# Mutations in a minibinder against a DUF2283 protein

The target was a DUF2283 domain-containing protein from Cyanobacteriota.

Target sequence: MKINYNSIEKTAYIELFSSEIIESEEVTSGIVYDFDAQEKIVGIELYHIEKLSIEELKSLYQVLETREEKQQLSDFLTSLIAVQAA

Starting binder sequence: MVLKRMRLPLPYVDRDGNPREAPAVAELVRDDDGRKYIVFSLEGFPELRAEVELTEEDIRRVFRENREILRARGLEVDEDAFERMANSFIRAVQ

A model of the two together, with the target as the first chain:
């Protein structure tokens, strides 16, 4: 899983798979799921990360399938808080 | 033909000044001549179609133009939602 963060735009992209994206759906303001031809989620687009609620952040964990992915998301969110505090 | 589709609930202010939200769909399509278009639809309104090059600048131009067309028809669509649509297509072509 790869996470790209743009600190200026406050946007992130979570790449779950490198498959071609053919469909995207915004499920709530600021969270977009990207799907391949088999309707598998292959990416997650995040906007206004600083405005996402705890419930919205929690929903991201439900989409992740592995413990490694969930840990990587937690590390990312933790690093984001640490950068903002510095 | 359809290379990518993007769906979102689009907030807008209607001709009477009432806040509304309706399903919006944008599609990147390629025709038989190899020309590419963004086809935008908002539920309850005529479709918009514009030829596009697959660059960040041109994708943003199309959505900016669509917003102006909708404004001329009395609809004020949410700018942030249109920017999110544009960003999603820019990501898919990179």
């Amino acid at each position: 899983m790869k996470i790209n963060y743009n600190s200026i735009e406050k946007t992130a992209y979570i790449e779950l798979f490198s498959s071609e994206i053919i469909e995207s759906e915004e499920v709530t303001s600021g969270i977009v799921y990207d799907f391949d031809a088999q309707e598998k989620i292959v990416g997650i687009e995040l906007y206004h990360i600083e405005k996402l609620s705890i419930e919205e952040l929690k929903s991201l964990y439900q989409v992740l399938e592995t413990r490694e992915e969930k840990q990587q998301l937690s590390d990312f969110l933790t690093s984001l808080i640490a950068v903002q505090a510095a | 033909m359809v290379l990518k589709r993007m769906r979102l609930p689009l907030p807008y202010v209607d001709r009477d000044g009432n806040p509304r939200e309706a399903p919006a769909v944008a599609e990147l399509v390629r025709d038989d001549d190899g020309r590419k278009y963004i086809v935008f639809s908002l539920e309850g309104f005529p479709e918009l179609r514009a030829e596009v090059e697959l660059t960040e600048e041109d994708i943003r131009r199309v959505f900016r133009e669509n917003r102006e067309i909708l404004r001329a028809r009395g609809l004020e669509v949410d700018e942030d939602a249109f920017e999110r649509m544009a960003n999603s297509f820019i990501r898919a072509v990179q």

All structures and effects were computed rather than measured, with each effect taken from a comparison of predicted interfaces.

## Step 1: Lys4 to Thr, Asn87 to Leu, Arg91 to Phe

These mutations sharply decreased predicted affinity and were discarded. In the binder's first strand, Lys4 had hydrogen-bonded to target Ser24. In its second helix, Asn87 had rested on target Tyr47, and Arg91 on target Tyr13 and Glu45. The variant could not be placed reliably, and no single mutation could be blamed.

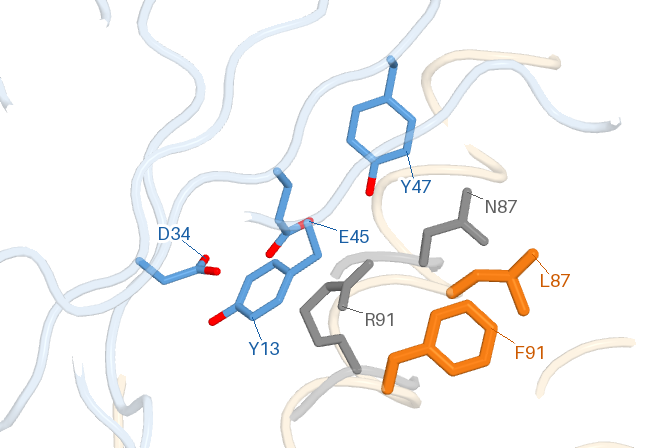
Arg91 to Phe and Asn87 to Leu overlaid on the earlier pose, with old side chains gray, new ones orange, and target Tyr13, Asp34, Glu45 and Tyr47 blue. The close-ups each come from a single predicted structure, whose polar contacts are dashed; the text goes by what most predictions agree on, which may be fewer bonds.

## Step 2: Leu3 to Phe, Ser41 to Arg, Asn66 to Phe

This combination ranked higher and became the best design so far. Binder position 3, in the first strand, only grazed target Ile21 and Ile22 with either side chain. Positions 41 (third strand) and 66 (first helix) made no lasting target contact, so the contacts did not explain the gain.

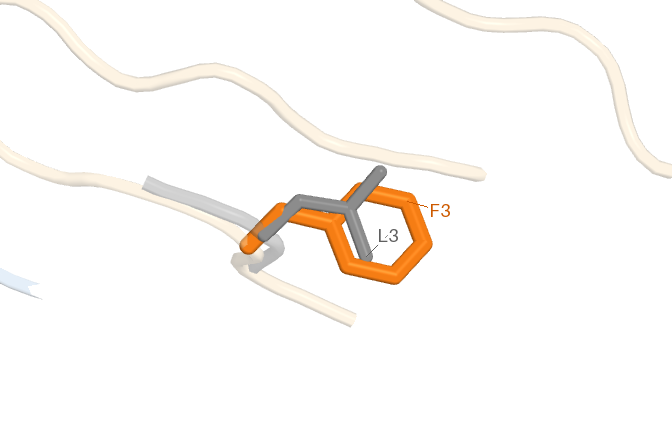
Leu3 to Phe, with no target residue close enough to draw.

## Step 3: Asp80 to Ser, Arg91 to Ser, Ala92 to Tyr

Together, these second-helix mutations were predicted to be very harmful and were dropped. Binder Asp80 had brushed target His48, Arg91 had covered target Tyr13, Ile21 and Glu45, and Ala92 had also met Ile21. No dependable pose emerged. Serine may have been too short to replace Arg91, or tyrosine too bulky to replace Ala92.

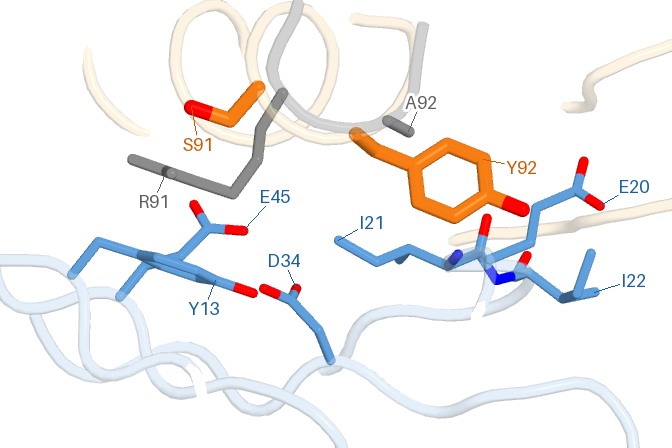
Arg91 to Ser and Ala92 to Tyr on the earlier pose, near target Tyr13, Ile21 and Glu45.

## Step 4: Arg5 to Val

Arg5 to Val alone greatly decreased predicted affinity and was rejected. Binder Arg5 had paired its backbone with target Ile22 and Ser24, while its side chain lay along target Glu23 and formed a salt bridge with it. Valine generally suits strands, yet the binding mode became uncertain, suggesting that arginine's reach or charge mattered.

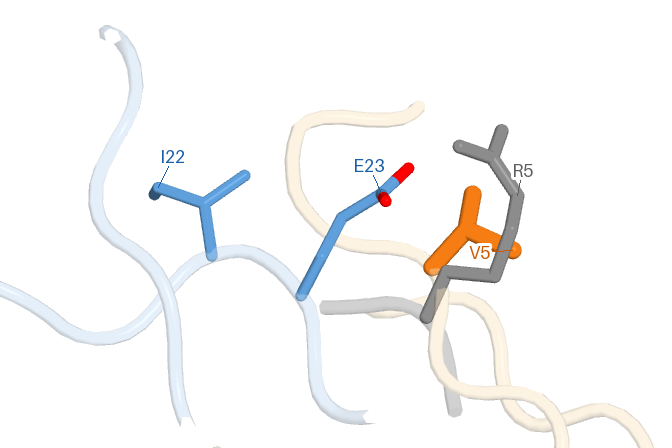
Arg5 to Val on the earlier pose, beside target Ile22 and Glu23.

## Step 5: Met6 to Arg, Pro23 to Asn, Arg60 to Asn

This variant ranked far lower and was set aside. Binder Met6, in the first strand, had nestled against target Ser24 and Val32, whereas binder positions 23 (second strand) and 60 (first helix) had no stable target contacts. Placing a charge against the nonpolar valine might explain why no reliable complex was found.

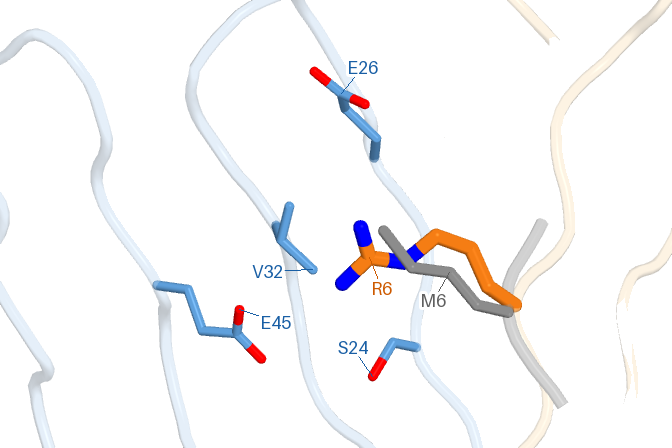
Met6 to Arg, with target Ser24, Glu26, Val32 and Glu45.

## Step 6: Phe3 to Leu, Lys4 to Arg, Asn87 to Ile

These mutations were expected to hurt considerably and were not kept. Binder Arg4 retained the hydrogen bond to target Ser24, reached target Ile21 and added salt bridges to target Asp34 and Glu45. Positions 3 and 87 kept their partners. However, binder Ser88 lost its hydrogen bond to Ser24, and binder Arg91 and Ala92 lost contact with Ile21. The larger Arg4 may have gained its contacts at the second helix's expense.

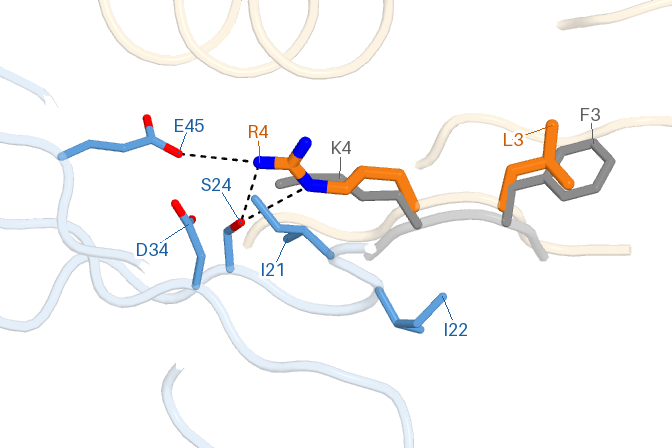
Lys4 to Arg and Phe3 to Leu, with target Ile21, Ser24, Asp34 and Glu45.

## Step 7: Phe3 to Leu

Phe3 to Leu by itself increased predicted affinity and was kept. Leucine still only skimmed target Ile21 and Ile22, but binder Lys4 now leaned on Ile22, and binder Asp80 packed against and hydrogen-bonded to target His48. This reversion implied that the gain in step 2 came from position 41 or 66, and the loss in step 6 from position 4 or 87.

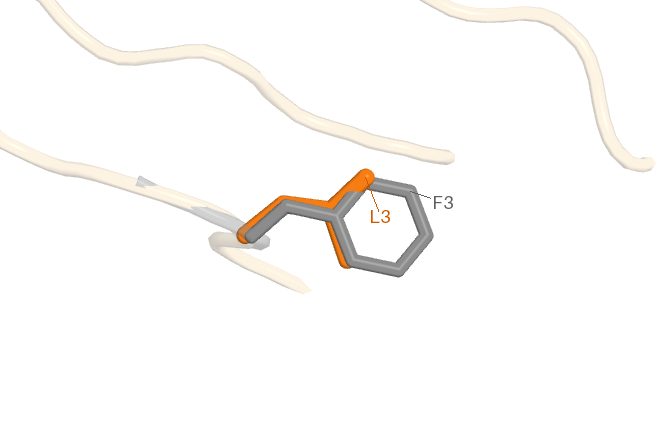
Phe3 to Leu, with no target residue within drawing range.

## Step 8: Pro9 to Arg, Ala22 to Arg, Arg67 to Tyr

The three mutations were predicted to be helpful and were carried forward. In the binder's first strand, Pro9 had lightly touched target Glu26, and Arg9 brushed both Glu26 and Val27. Binder positions 22 (second strand) and 67 (first helix) made no steady contact. Added positive charge may have suited the acidic target, although no new salt bridge appeared.

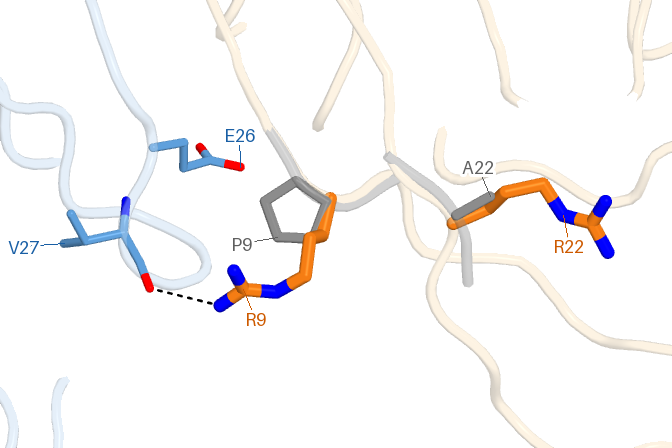
Pro9 to Arg and Ala22 to Arg, with target Glu26 and Val27.

## Step 9: Arg20 to Glu, Val25 to Thr, Asp58 to Gly

This set was predicted to be harmless but brought no clear gain, so it was not adopted. Binder positions 20 and 25 (second strand) and 58 (first helix) lacked persistent target contacts before and after, consistent with their tolerance.

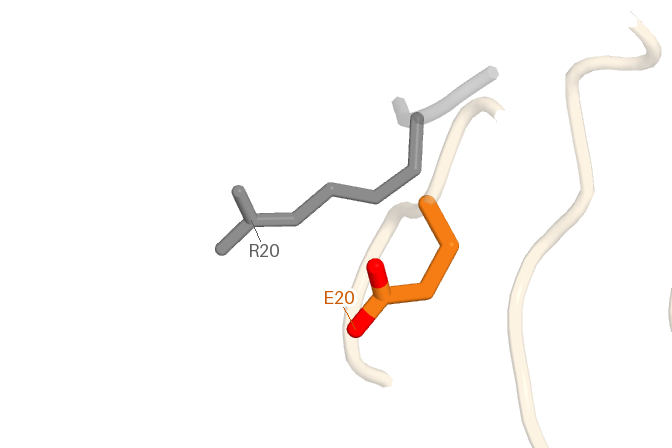
Arg20 to Glu, with no target residue near enough to show.

## Step 10: Arg84 to Glu

Arg84 to Glu ranked far below the best design so far and was rejected. From the binder's second helix, Arg84 had formed a salt bridge with target Glu26 and lain against target Tyr47. Glutamate held neither contact and was probably repelled by Glu26. The binder shifted, separating its Asp80 from target His48 and its Asn87 from target Tyr47.

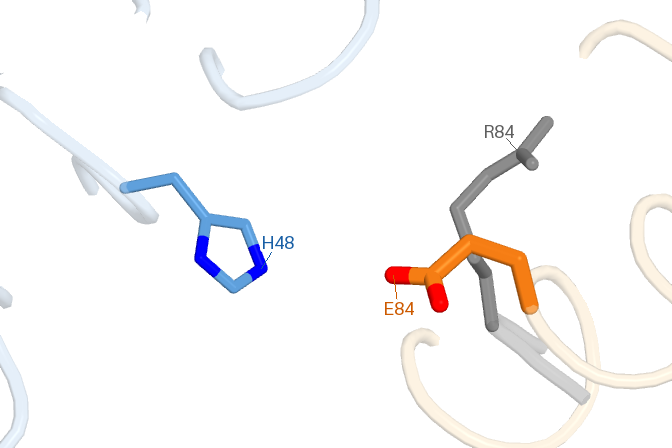
Arg84 to Glu, with the old binder overlaid on the new pose and target His48 shown.

## Step 11: Pro11 to Ser, Phe45 to Glu, Arg91 to Leu

Predicted affinity increased, and all three mutations were retained. Binder Leu91 packed against target Tyr13, Ile21 and Glu45, as arginine had. Binder positions 11 (first strand) and 45 (a loop) had no regular target partners. A compact nonpolar side chain plausibly suited the tyrosine and isoleucine better, although its contribution was not isolated.

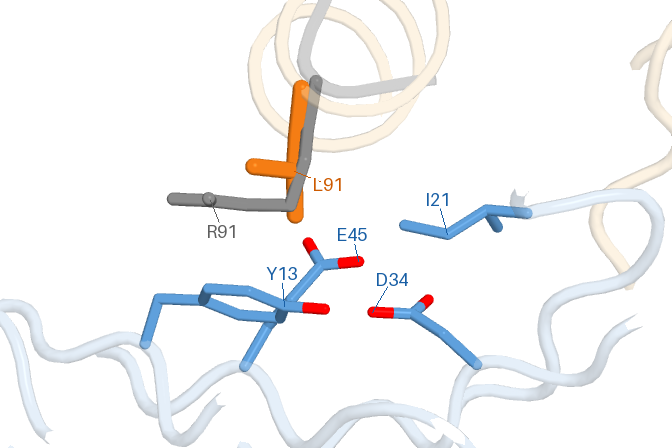
Arg91 to Leu, with target Tyr13, Ile21, Asp34 and Glu45.

## Step 12: Arg5 to Lys, Arg7 to Glu, Ser88 to Pro

These mutations were expected to hurt badly and were discarded. Binder Arg7, in the first strand, had formed salt bridges with target Glu23 and Glu25, and binder Ser88 had hydrogen-bonded to target Glu45. Although lysine preserved the charge at position 5, no trustworthy pose remained. Glutamate probably repelled the acidic target strand, while proline removed a hydroxyl and may have distorted the second helix.

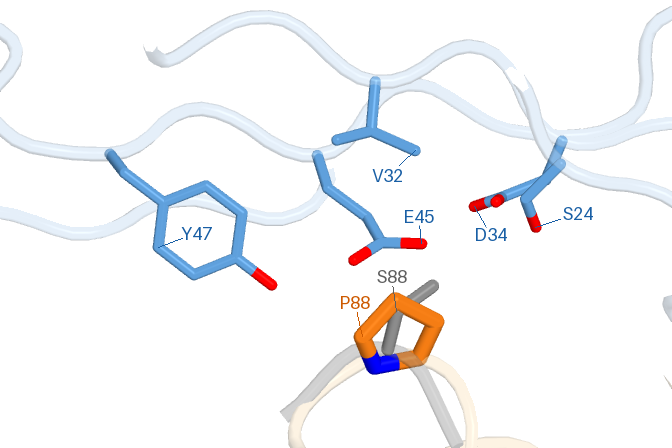
Ser88 to Pro on the earlier pose, near target Ser24, Val32, Glu45 and Tyr47.

## Step 13: Arg5 to Ser, Arg84 to Met, Ala92 to Met

A large decrease in predicted affinity ruled this combination out. It removed the binder charges at positions 5 and 84 that had paired with target Glu23 and Glu26, and enlarged the residue facing target Ile21. Any of these could have left the binder without a well-defined placement.

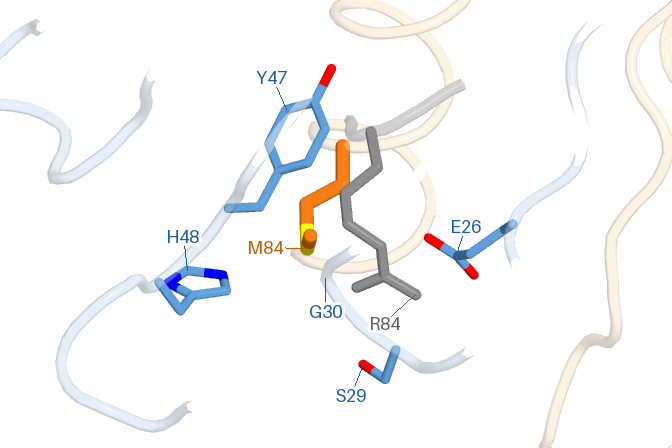
Arg84 to Met on the earlier pose, near target Glu26, Ser29, Tyr47 and His48.

## Step 14: Met6 to Ile, Arg7 to Ile, Leu91 to Phe

This variant ranked much lower and was dropped. Binder Ile6 touched target Ser24 but no longer reached Val32. Binder Ile7 kept the backbone hydrogen bonds to target Ser24 and Glu26 and lay against Glu23, but lost both salt bridges. Binder Phe91 lost target Glu45, and binder Ala92 lost target Ile21. Backbone pairing apparently could not compensate for the missing side-chain contacts.

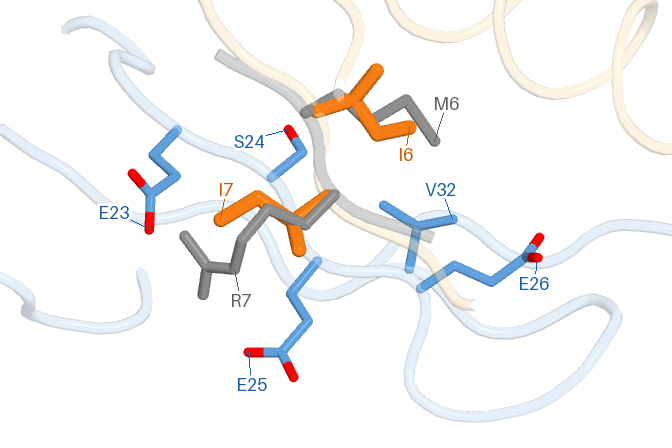
Arg7 to Ile and Met6 to Ile, with target Glu23 through Glu26 and Val32.

## Step 15: Arg5 to Met, Met6 to Trp, Leu91 to Met

These mutations were predicted to be strongly harmful and were not retained. Binder Met5 preserved the backbone pairing and the packing against target Glu23, but not the salt bridge. Binder Trp6 added target Glu26 to its neighbors, while binder Met91 lost target Ile21. Tryptophan's broader contact either failed to offset those losses or was itself unfavorable.

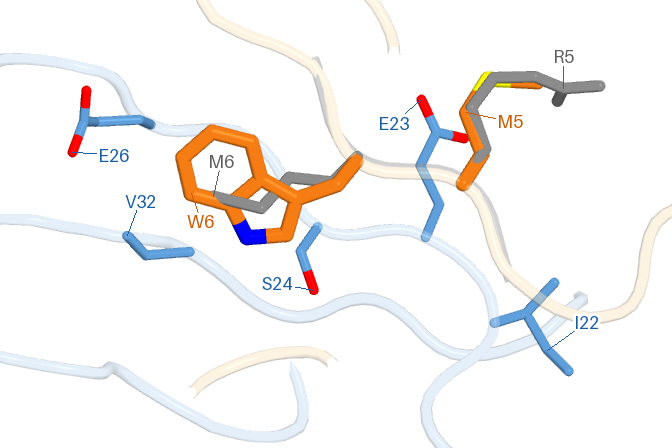
Arg5 to Met and Met6 to Trp, with target Glu23, Ser24, Glu26 and Val32.

## Step 16: Leu91 to Phe

Leu91 to Phe alone decreased predicted affinity, so leucine stayed. The ring contacted target Tyr13 and Ile21 but not Glu45. Binder Arg84 gained a hydrogen bond to target Ser29, while binder Lys4 and Ala92 parted from target Ile22 and Ile21, respectively. The larger, rigid side chain may have disturbed the neighboring fit.

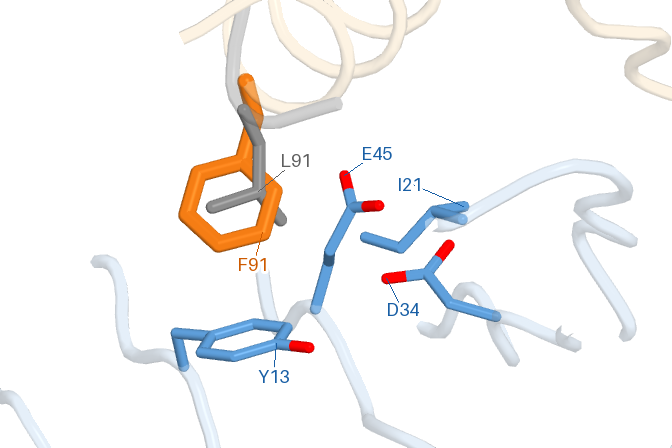
Leu91 to Phe, with target Tyr13, Ile21, Asp34 and Glu45.

## Step 17: Lys4 to Trp, Arg5 to Asn, Arg84 to Tyr

Predicted affinity decreased steeply, and the mutations were rejected. They removed three positive binder side chains: Lys4 beside target Ile22 and Ser24, and the arginines paired with target Glu23 and Glu26. No convincing pose was obtained, perhaps because of lost charge pairing, added aromatic bulk or both.

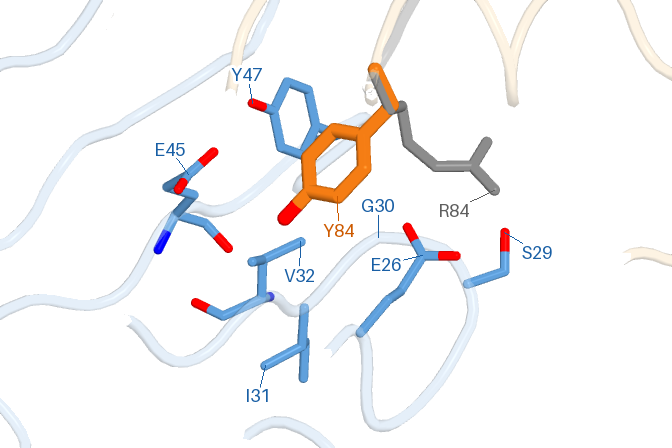
Arg84 to Tyr on the earlier pose, near target Glu26, Ser29, Val32 and Tyr47.

## Step 18: Arg5 to Met, Asp80 to Ser, Leu91 to Phe

This set was expected to hurt substantially and was left out. Binder Met5 again lacked the salt bridge to target Glu23, and binder Ser80 no longer engaged target His48. The other contact changes matched step 16. Because the penalty exceeded that of Phe91 alone, one or both of these lost polar interactions probably mattered.

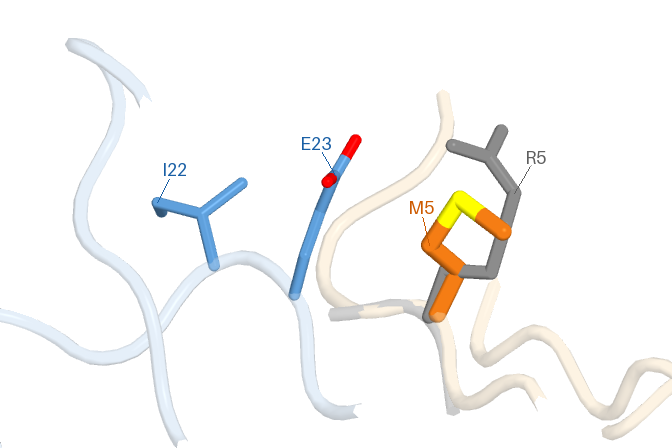
Arg5 to Met, beside target Ile22 and Glu23.

## Step 19: Arg5 to Tyr, Arg7 to Glu, Asn87 to Gln

This combination ranked far lower and was discarded. It removed both binder arginines facing target Glu23 and Glu25, introduced a negative charge there, and lengthened the side chain beside target Tyr47. The binder could not be positioned with confidence, most plausibly because attraction had turned to repulsion.

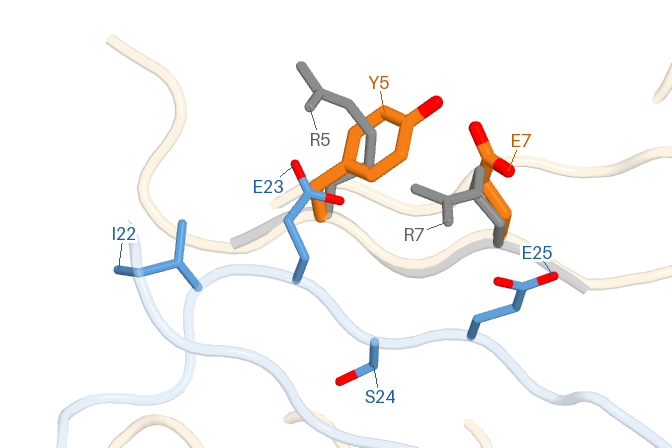
Arg7 to Glu and Arg5 to Tyr on the earlier pose, along target Ile22 through Glu25.

## Final design and target preferences

The best design overall came from step 11 and ranked far higher than the start. It carried Pro9 to Arg, Pro11 to Ser, Ala22 to Arg, Ser41 to Arg, Phe45 to Glu, Asn66 to Phe, Arg67 to Tyr and Arg91 to Leu.

Final binder sequence: MVLKRMRLRLSYVDRDGNPRERPAVAELVRDDDGRKYIVFRLEGEPELRAEVELTEEDIRRVFREFYEILRARGLEVDEDAFERMANSFILAVQ

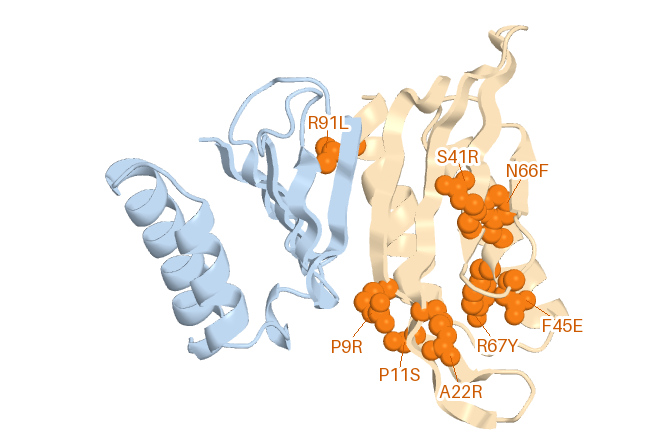
The final complex, with the target pale blue, the binder pale orange and side chains differing from the start as orange spheres.

The predictions favored a binder strand paired with the backbone of target Ile22, Ser24 and Glu26. On that strand, they favored arginines at positions 5 and 7 for target Glu23 and Glu25, lysine at 4 for target Ile22 and Ser24, and a flexible, nonpolar methionine at 6 for target Val32.

On the binder's second helix, they favored Asp80 beside target His48, a positive Arg84 against target Glu26 and Tyr47, Asn87 on the same tyrosine, and the Ser88 hydroxyl toward target Glu45. A medium-sized aliphatic Leu91 and a small Ala92 suited the patch formed by target Tyr13 and Ile21. Single mutations supported the preferences at 5, 84 and 91, whereas the rest were inferred from combinations.

The predictions disfavored removing or reversing the positive charges facing the target's glutamates, placing phenylalanine at binder position 91, and gaining new contacts at the cost of existing packing.